Q: How can a small helical binder cover exposed leucines, prolines and aromatic rings while also accommodating the charged arginines beside them? That is the problem at this site on a polyketide cyclase from Actinomycetes.

Target: MVKVEVQSVFACTPEAYLEFVMDPERYSEVDDKINDIGWVRRDGDVCQFLFRPSLPGMSLPEPRAVSRMSLTPGERVDVRLAPVARNALNRLVSKFSARFSCVPVDGGIRVTRMISFDFNPVVRWFFEPRVRQALQASVEREHVLAKPLLEQGGQR

Starting binder: DDDDDDDDEEEEEEEEEEFIGIEKFEKLVKVIVRIINAMEDYVERVKKRQGDTEEVEELEEILEEQKEYLMSLKEVLRERRRRFKRRVRRRRRR

Co-folded model of the target and the binder:
């Protein structure tokens, strides 16, 4: 299993951060794993979107997939692949989950970004070492890019 | 020479690990081929019942994307086998 968790402090509100995450077109500007968004469908605290995944360390185009994000207001966004036929090969390759969470601290919020892949044993043997290294760097880059965007636009 | 002996043993272990990984990857590709063939049969059956509906068009698009992914995986496998064979040849010539 590859699990990466990165924490940072952002000078913004929980709501500003979590709504930024719930907007795939905006969030994809800082997350290079999300490409070619085809459609976005949001219904309240649930958002689904079609995109082309790009896992760092794997250098292969993947089939387009549908992601499902679930907001718990003020606390977190949980992410899984939607249970649809389009995701069949992605689900064969790995069990994916992610979480974006935040806790109030002095001067803003402490955000925690977690992403986890429990790869099929065969995929794990061949790709997991490359993915683990690159995934950590990718998530750290997400925070570096997201911080100024959120602090610039979400200041109170 | 002692370093060469250690290097030869390490190289042999790496070769064995890579060979096993290539064999496992080939097995995964075969499983993916079976899944795609089953989906192709399903899409064909749906198309026979419905004709060229919007649902069938979407299923065909999904199938095509999965076939493209399969081709990419086969290319990775092919390249890794080629590299492995070259590495074994160089070792034999030493």
């Amino acid at each position: 299993m590859v699990k990466v968790e990165v924490q940072s402090v952002f000078a913004c509100t929980p709501e500003a951060y979590l709504e930024f995450v719930m907007d795939p077109e905006r969030y994809s500007e800082v997350d290079d794993k999300i490409n070619d968004i085809g459609w976005v469908r949001r219904d309240g605290d649930v958002c689904q979107f079609l995109f082309r995944p790009s896992l760092p360390g794997m250098s292969l185009p993947e089939p387009r997939a549908v992601s499902r994000m679930s907001l718990t207001p003020g606390e977190r966004v949980d992410v899984r692949l939607a249970p649809v036929a389009r995701n069949a090969l992605n689900r064969l390759v790995s069990k994916f989950s992610a979480r974006f969470s935040c806790v109030p601290v002095d001067g803003g919020i402490r955000v925690t970004r977690m992403i986890s892949f429990d790869f099929n044993p065969v995929v794990r043997w061949f790709f997991e070492p490359r993915v683990r290294q690159a995934l950590q760097a990718s998530v750290e880059r997400e925070h570096v890019l997201a911080k100024p965007l959120l602090e610039q636009g979400g200041q109170r | 020479d002692d370093d060469d002996d250690d290097d030869d043993e390490e190289e042999e272990e790496e070769e064995e690990e890579e060979f096993i990984g290539i064999e496992k990857f080939e097995k995964l590709v075969k499983v993916i081929v079976r899944i795609i063939n089953a989906m192709e049969d399903y899409v064909e059956r749906v198309k026979k019942r419905q004709g060229d509906t919007e649902e069938v068009e979407e299923l065909e698009e999904i199938l095509e994307e999965q076939k493209e992914y399969l081709m990419s995986l086969k290319e990775v496998l092919r390249e890794r086998r080629r590299r492995f064979k070259r590495r074994v040849r160089r070792r034999r010539r030493r």

A: It begins with two helices. The first sets F25, L28, I32 and I35 against the target's L89, L92, V122 and F126. The second brings E61 and E65 to the target's arginines, and Y69, V76 and R80 to its nonpolar surface. All structures and binding effects here are computed, and none has been tested by experiment.

Q: After R92K, how does the binder compare with the incumbent, our best design so far?

A: It is predicted to bind comparably. Neither arginine nor lysine holds a steady target contact from this spot on the second helix. The binder's V76 loses touch with the target's F126 at no evident cost. The starting design stays.

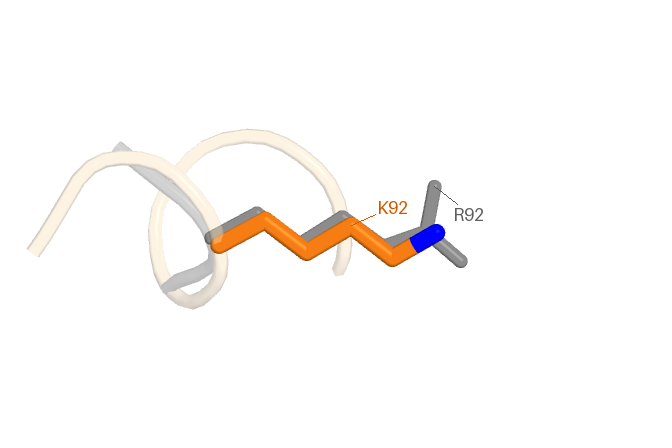
R92K, with the old binder laid onto the new pose and no target residue near enough to draw; close-ups show old side chains in gray, new ones in orange and target residues in blue. Only one of the repeated predictions is pictured each time, with dashes for its possible hydrogen bonds; a bond that most other predictions lack is treated as absent in the text.

Q: If we make L28S+L73E, do we lose affinity?

A: Yes, predicted affinity falls, and the pair is dropped. The binder's L28 rests on the target's V122, while its L73 grazes the target's L60. The variant has no reliable pose. Polar groups may suit these greasy neighbors poorly, but the two changes cannot be judged separately.

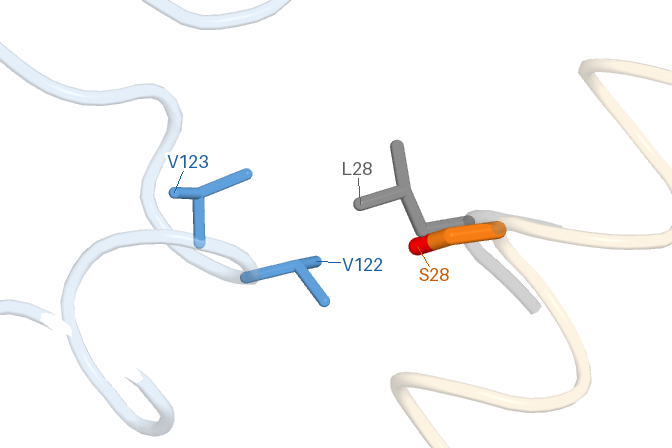
L28S by the target's V122 and V123, with the variant laid onto the earlier pose.

Q: Is I35L a stronger binder, a weaker one, or about the same?

A: About the same, by prediction. Leucine keeps isoleucine's contact with the target's L89 and adds A88, while the binder's V76 slips off F126. Either shape seems acceptable on this part of the first helix, and I35 remains.

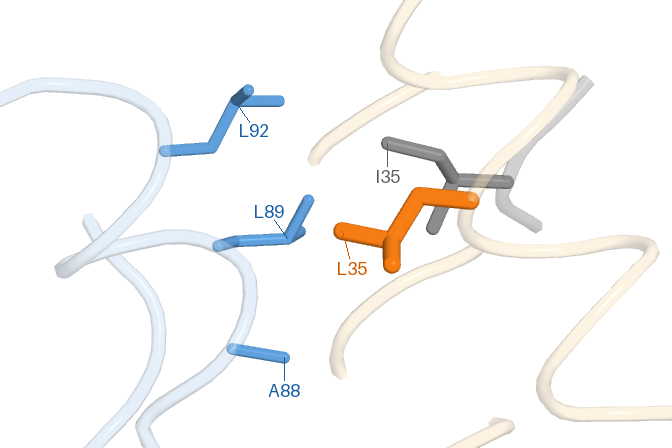
I35L beside the target's A88, L89 and L92.

Q: How does E17D+E65M compare with the incumbent?

A: Modeled binding is worse, with no dependable pose, so neither change is kept. The binder's E17 only brushes the target's W125. Its E65 forms salt bridges with the target's R64 and R86 and a hydrogen bond to the R64 backbone. Methionine cannot replace that carboxylate, making it the likelier cause, though this trial does not isolate it.

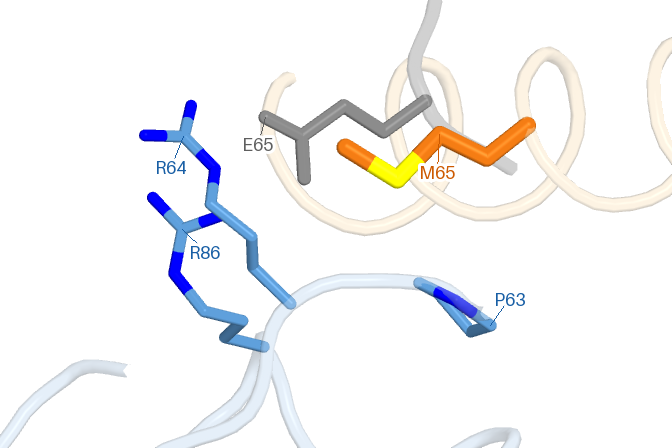
E65M near the target's P63, R64 and R86.

Q: Does Y69R cost affinity?

A: Yes, it is expected to. The binder's Y69, on the second helix, lies against the target's P63 and L89. With arginine there, no convincing pose emerges, perhaps because a flexible, charged chain replaces a broad ring. Tyrosine stays.

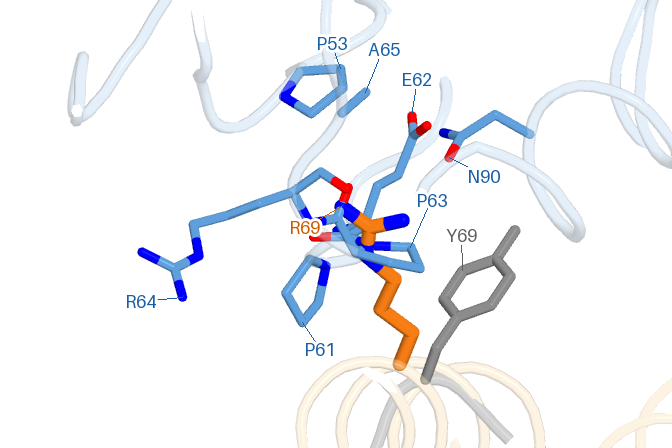
Y69R, laid onto the earlier pose, near the target's P61, E62, P63 and R64.

Q: Where does Y69E fall: stronger, weaker or unchanged?

A: Weaker, the prediction says, and again the pose is uncertain. Since both charges do worse than tyrosine, the target's P63 and L89 probably favor an uncharged ring. The incumbent stands.

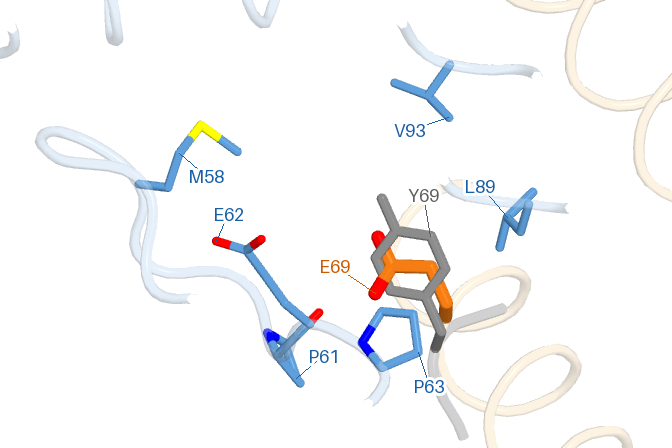
Y69E with the target's P61, E62, P63, L89 and V93.

Q: Following Q66W, how does the binder compare?

A: It is predicted to bind far better. On the second helix, glutamine touches only the target's L89, whereas tryptophan reaches P63, R86, A88 and L89. Its large indole plausibly covers surface that glutamine leaves exposed. The binder's L73 also settles on the target's L60, while V76 leaves F126. This becomes the incumbent.

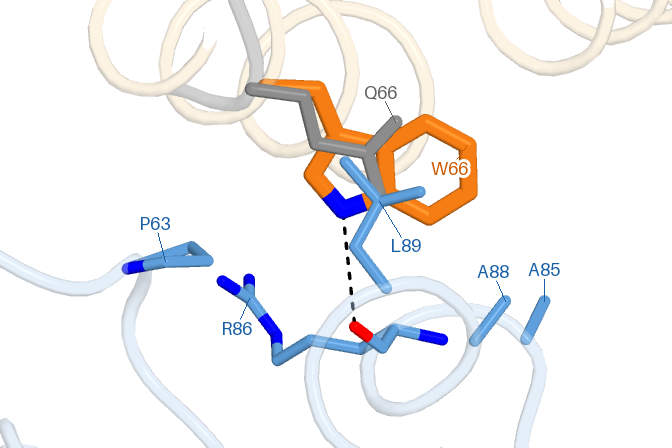
Q66W among the target's P63, A85, R86, A88 and L89.

Q: Do we give up affinity by adding R80F?

A: No, the model indicates a gain. Arginine, farther along the second helix, lies on the target's F126. Phenylalanine keeps that contact and adds the target's R130, probably benefiting from ring packing and from removing a positive charge near another. Elsewhere, the binder's E58 gains a salt bridge to R86, while its F25 and S72 lose contact with V122 and P61, respectively. R80F is carried forward.

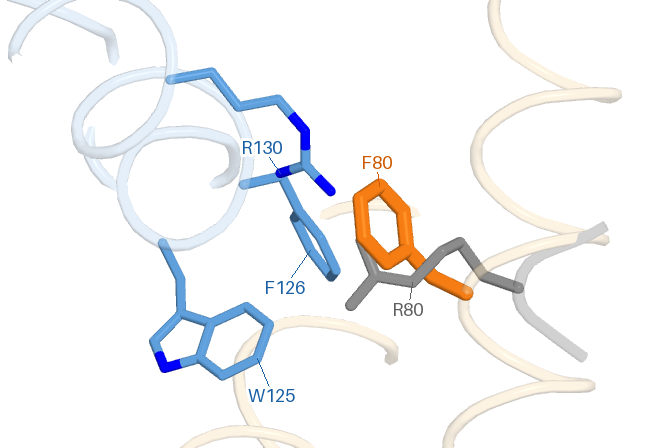
R80F beside the target's W125, F126 and R130.

Q: Would you class E65H as stronger, weaker or unchanged?

A: Far weaker in the prediction, with no trustworthy pose. The binder's E65 sits against the target's P63 and R64, hydrogen-bonds to the R64 backbone and pairs with both R64 and R86. Histidine lacks the negative charge, as methionine does, and this time the change is tested alone. Glutamate is retained.

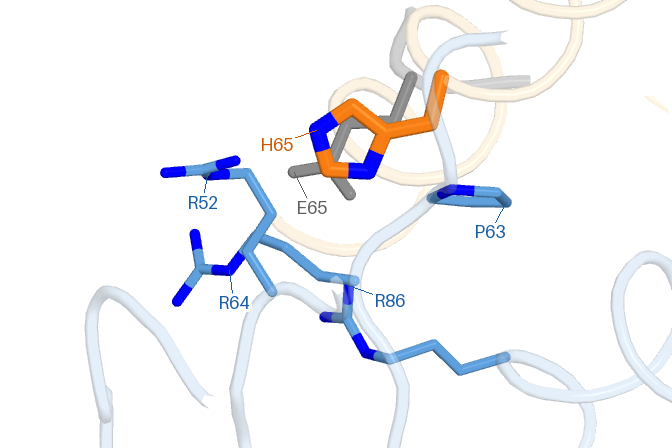
E65H near the target's R52, P63, R64 and R86.

Q: How does I32M+E61W measure up to the incumbent?

A: Its computed binding is worse, and it is set aside. Methionine touches the same target leucines as isoleucine, L89 and L92. Tryptophan gives up the salt bridges from the binder's E61 to R64 and R86, and only skims R64. The first helix picks up other nonpolar contacts, while the binder's L73 leaves L60. The lost charge pairing may explain the decline, but neither change is tried alone.

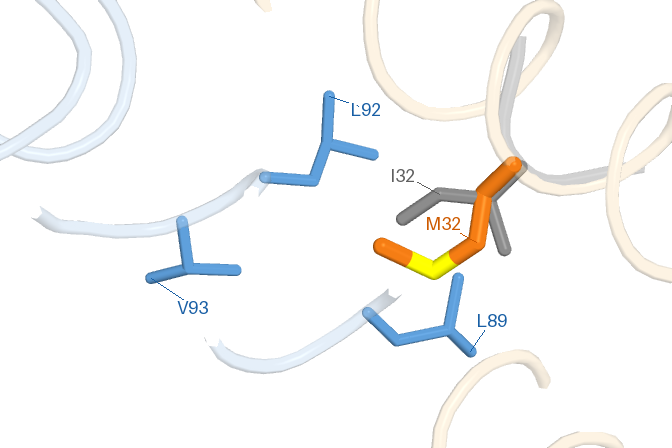
I32M against the target's L89, L92 and V93.

Q: Is affinity lost with F25Y+F80A?

A: Yes, modeled affinity drops. At binder position 25, tyrosine keeps the target's V123 but trades F126 for W125. At position 80, alanine touches W125 in place of F126 and R130. The binder's V76 regains F126, and its E18 loses W125. Taking both rings off F126 is a plausible cause, although the share of each is unknown. Both phenylalanines stay.

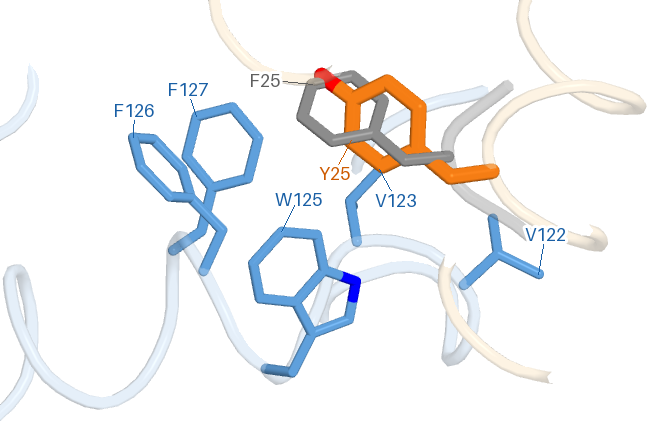
F25Y near the target's V122, V123, W125, F126 and F127.

Q: Does S72G come out stronger, weaker or unchanged?

A: Essentially unchanged, as predicted binding goes. Serine on the second helix only grazes the target's L60 and P61, and glycine still grazes L60, so there seems little to lose. The incumbent keeps S72.

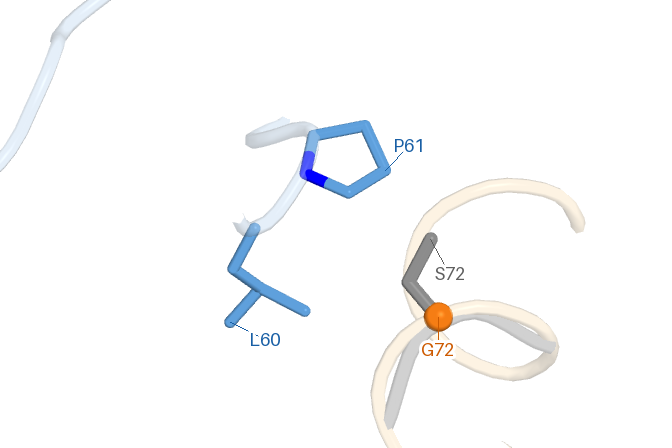
S72G beside the target's L60 and P61.

Q: With G21N+K24G, how does binding compare?

A: It is expected to be better, and this becomes the incumbent. On the first helix, G21 has only glancing contact with the target's V122 and F126. N21 lies against the target's W125 and makes a hydrogen bond to it involving backbone. Replacing K24 with glycine reduces packing on V122 to a light touch of V122 and V123.

The binder's F25, V31 and V76 gain W125, L92 and F126, respectively, while its E18 loses W125 and its L28 loses V122. The helix may be seating more favorably, but the credit belongs to the pair.

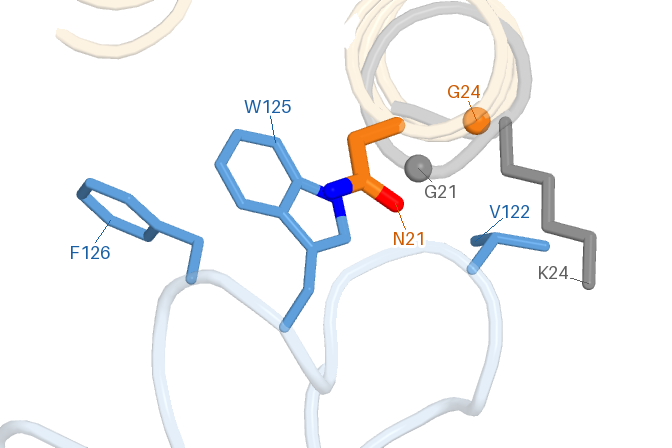
G21N and K24G by the target's V122, W125 and F126.

Q: If we make E17M, does affinity suffer?

A: No, it is predicted to hold. Neither glutamate nor methionine at this first-helix position keeps a steady target contact, so the added nonpolar surface apparently goes unused. E17 remains.

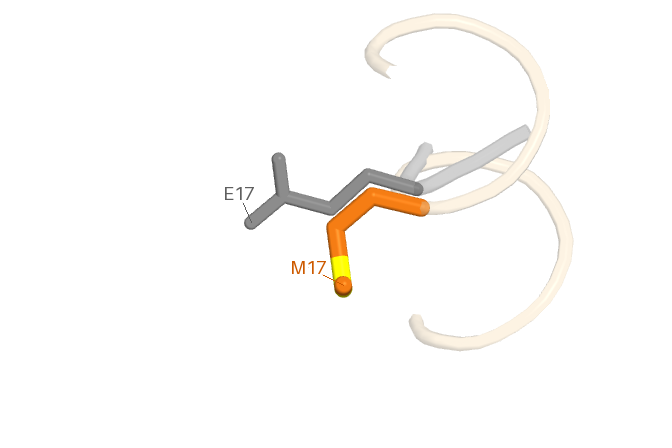
E17M, with no target residue close enough to draw.

Q: Is N21F+W66Y stronger, weaker or unchanged?

A: Far weaker, by the model's estimate, so the incumbent holds. Phenylalanine at binder position 21 still meets the target's W125, but the hydrogen bond disappears. Tyrosine at 66 keeps the target's P63 and L89 and hydrogen-bonds to the backbone of A85 as well as R86, yet loses tryptophan's packing on R86 and A88. The binder's F25, V31 and I35 also lose F126, L92 and L89, respectively. An aromatic ring alone seems insufficient, though either change could account for most of the loss.

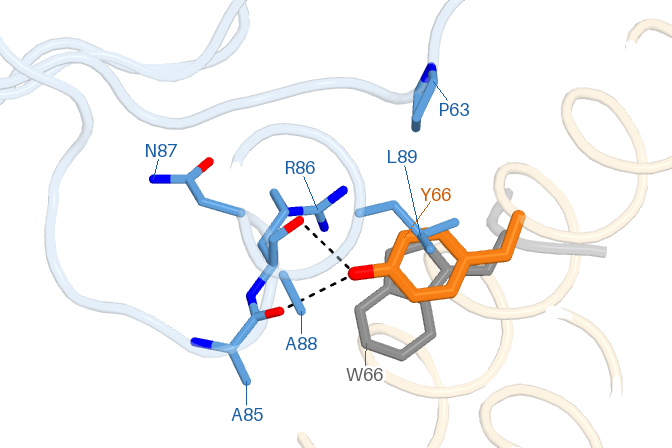
W66Y among the target's P63, A85, R86, N87, A88 and L89.

Q: Which design is best overall?

A: The one carrying G21N+K24G+Q66W+R80F. It is predicted to bind far better than the start, with a confidently modeled interface.

Final binder: DDDDDDDDEEEEEEEEEEFINIEGFEKLVKVIVRIINAMEDYVERVKKRQGDTEEVEELEEILEEWKEYLMSLKEVLREFRRRFKRRVRRRRRR

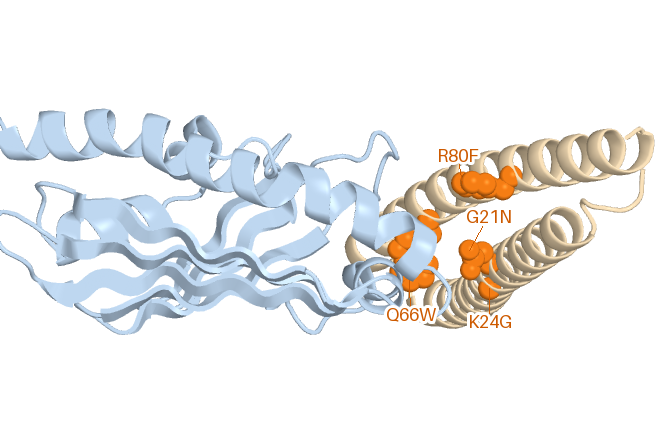
The final complex, with the target in pale blue, the binder in pale orange and side chains that differ from the start as orange spheres.

Q: What does this target want from a binder?

A: The predictions favor large rings along the second helix: W66 against the target's P63, R86, A88 and L89, Y69 over its 60–63 loop and L89, and F80 on its W125 and F126. For the target's R64 and R86, they favor the binder's E65, probably supported by E61 and E58.

On the first helix, the favored design has F25 on the target's V123, W125 and F126, aliphatic side chains at 28, 31, 32 and 35 across its L89 and L92, and N21 at W125, paired with G24.

They argue against charge at binder position 69, against losing the carboxylate at 65 and, less conclusively, against polar replacements for the contacting leucines or smaller side chains at 66 and 80. The changes tried alone at 17, 35, 72 and 92 make little predicted difference.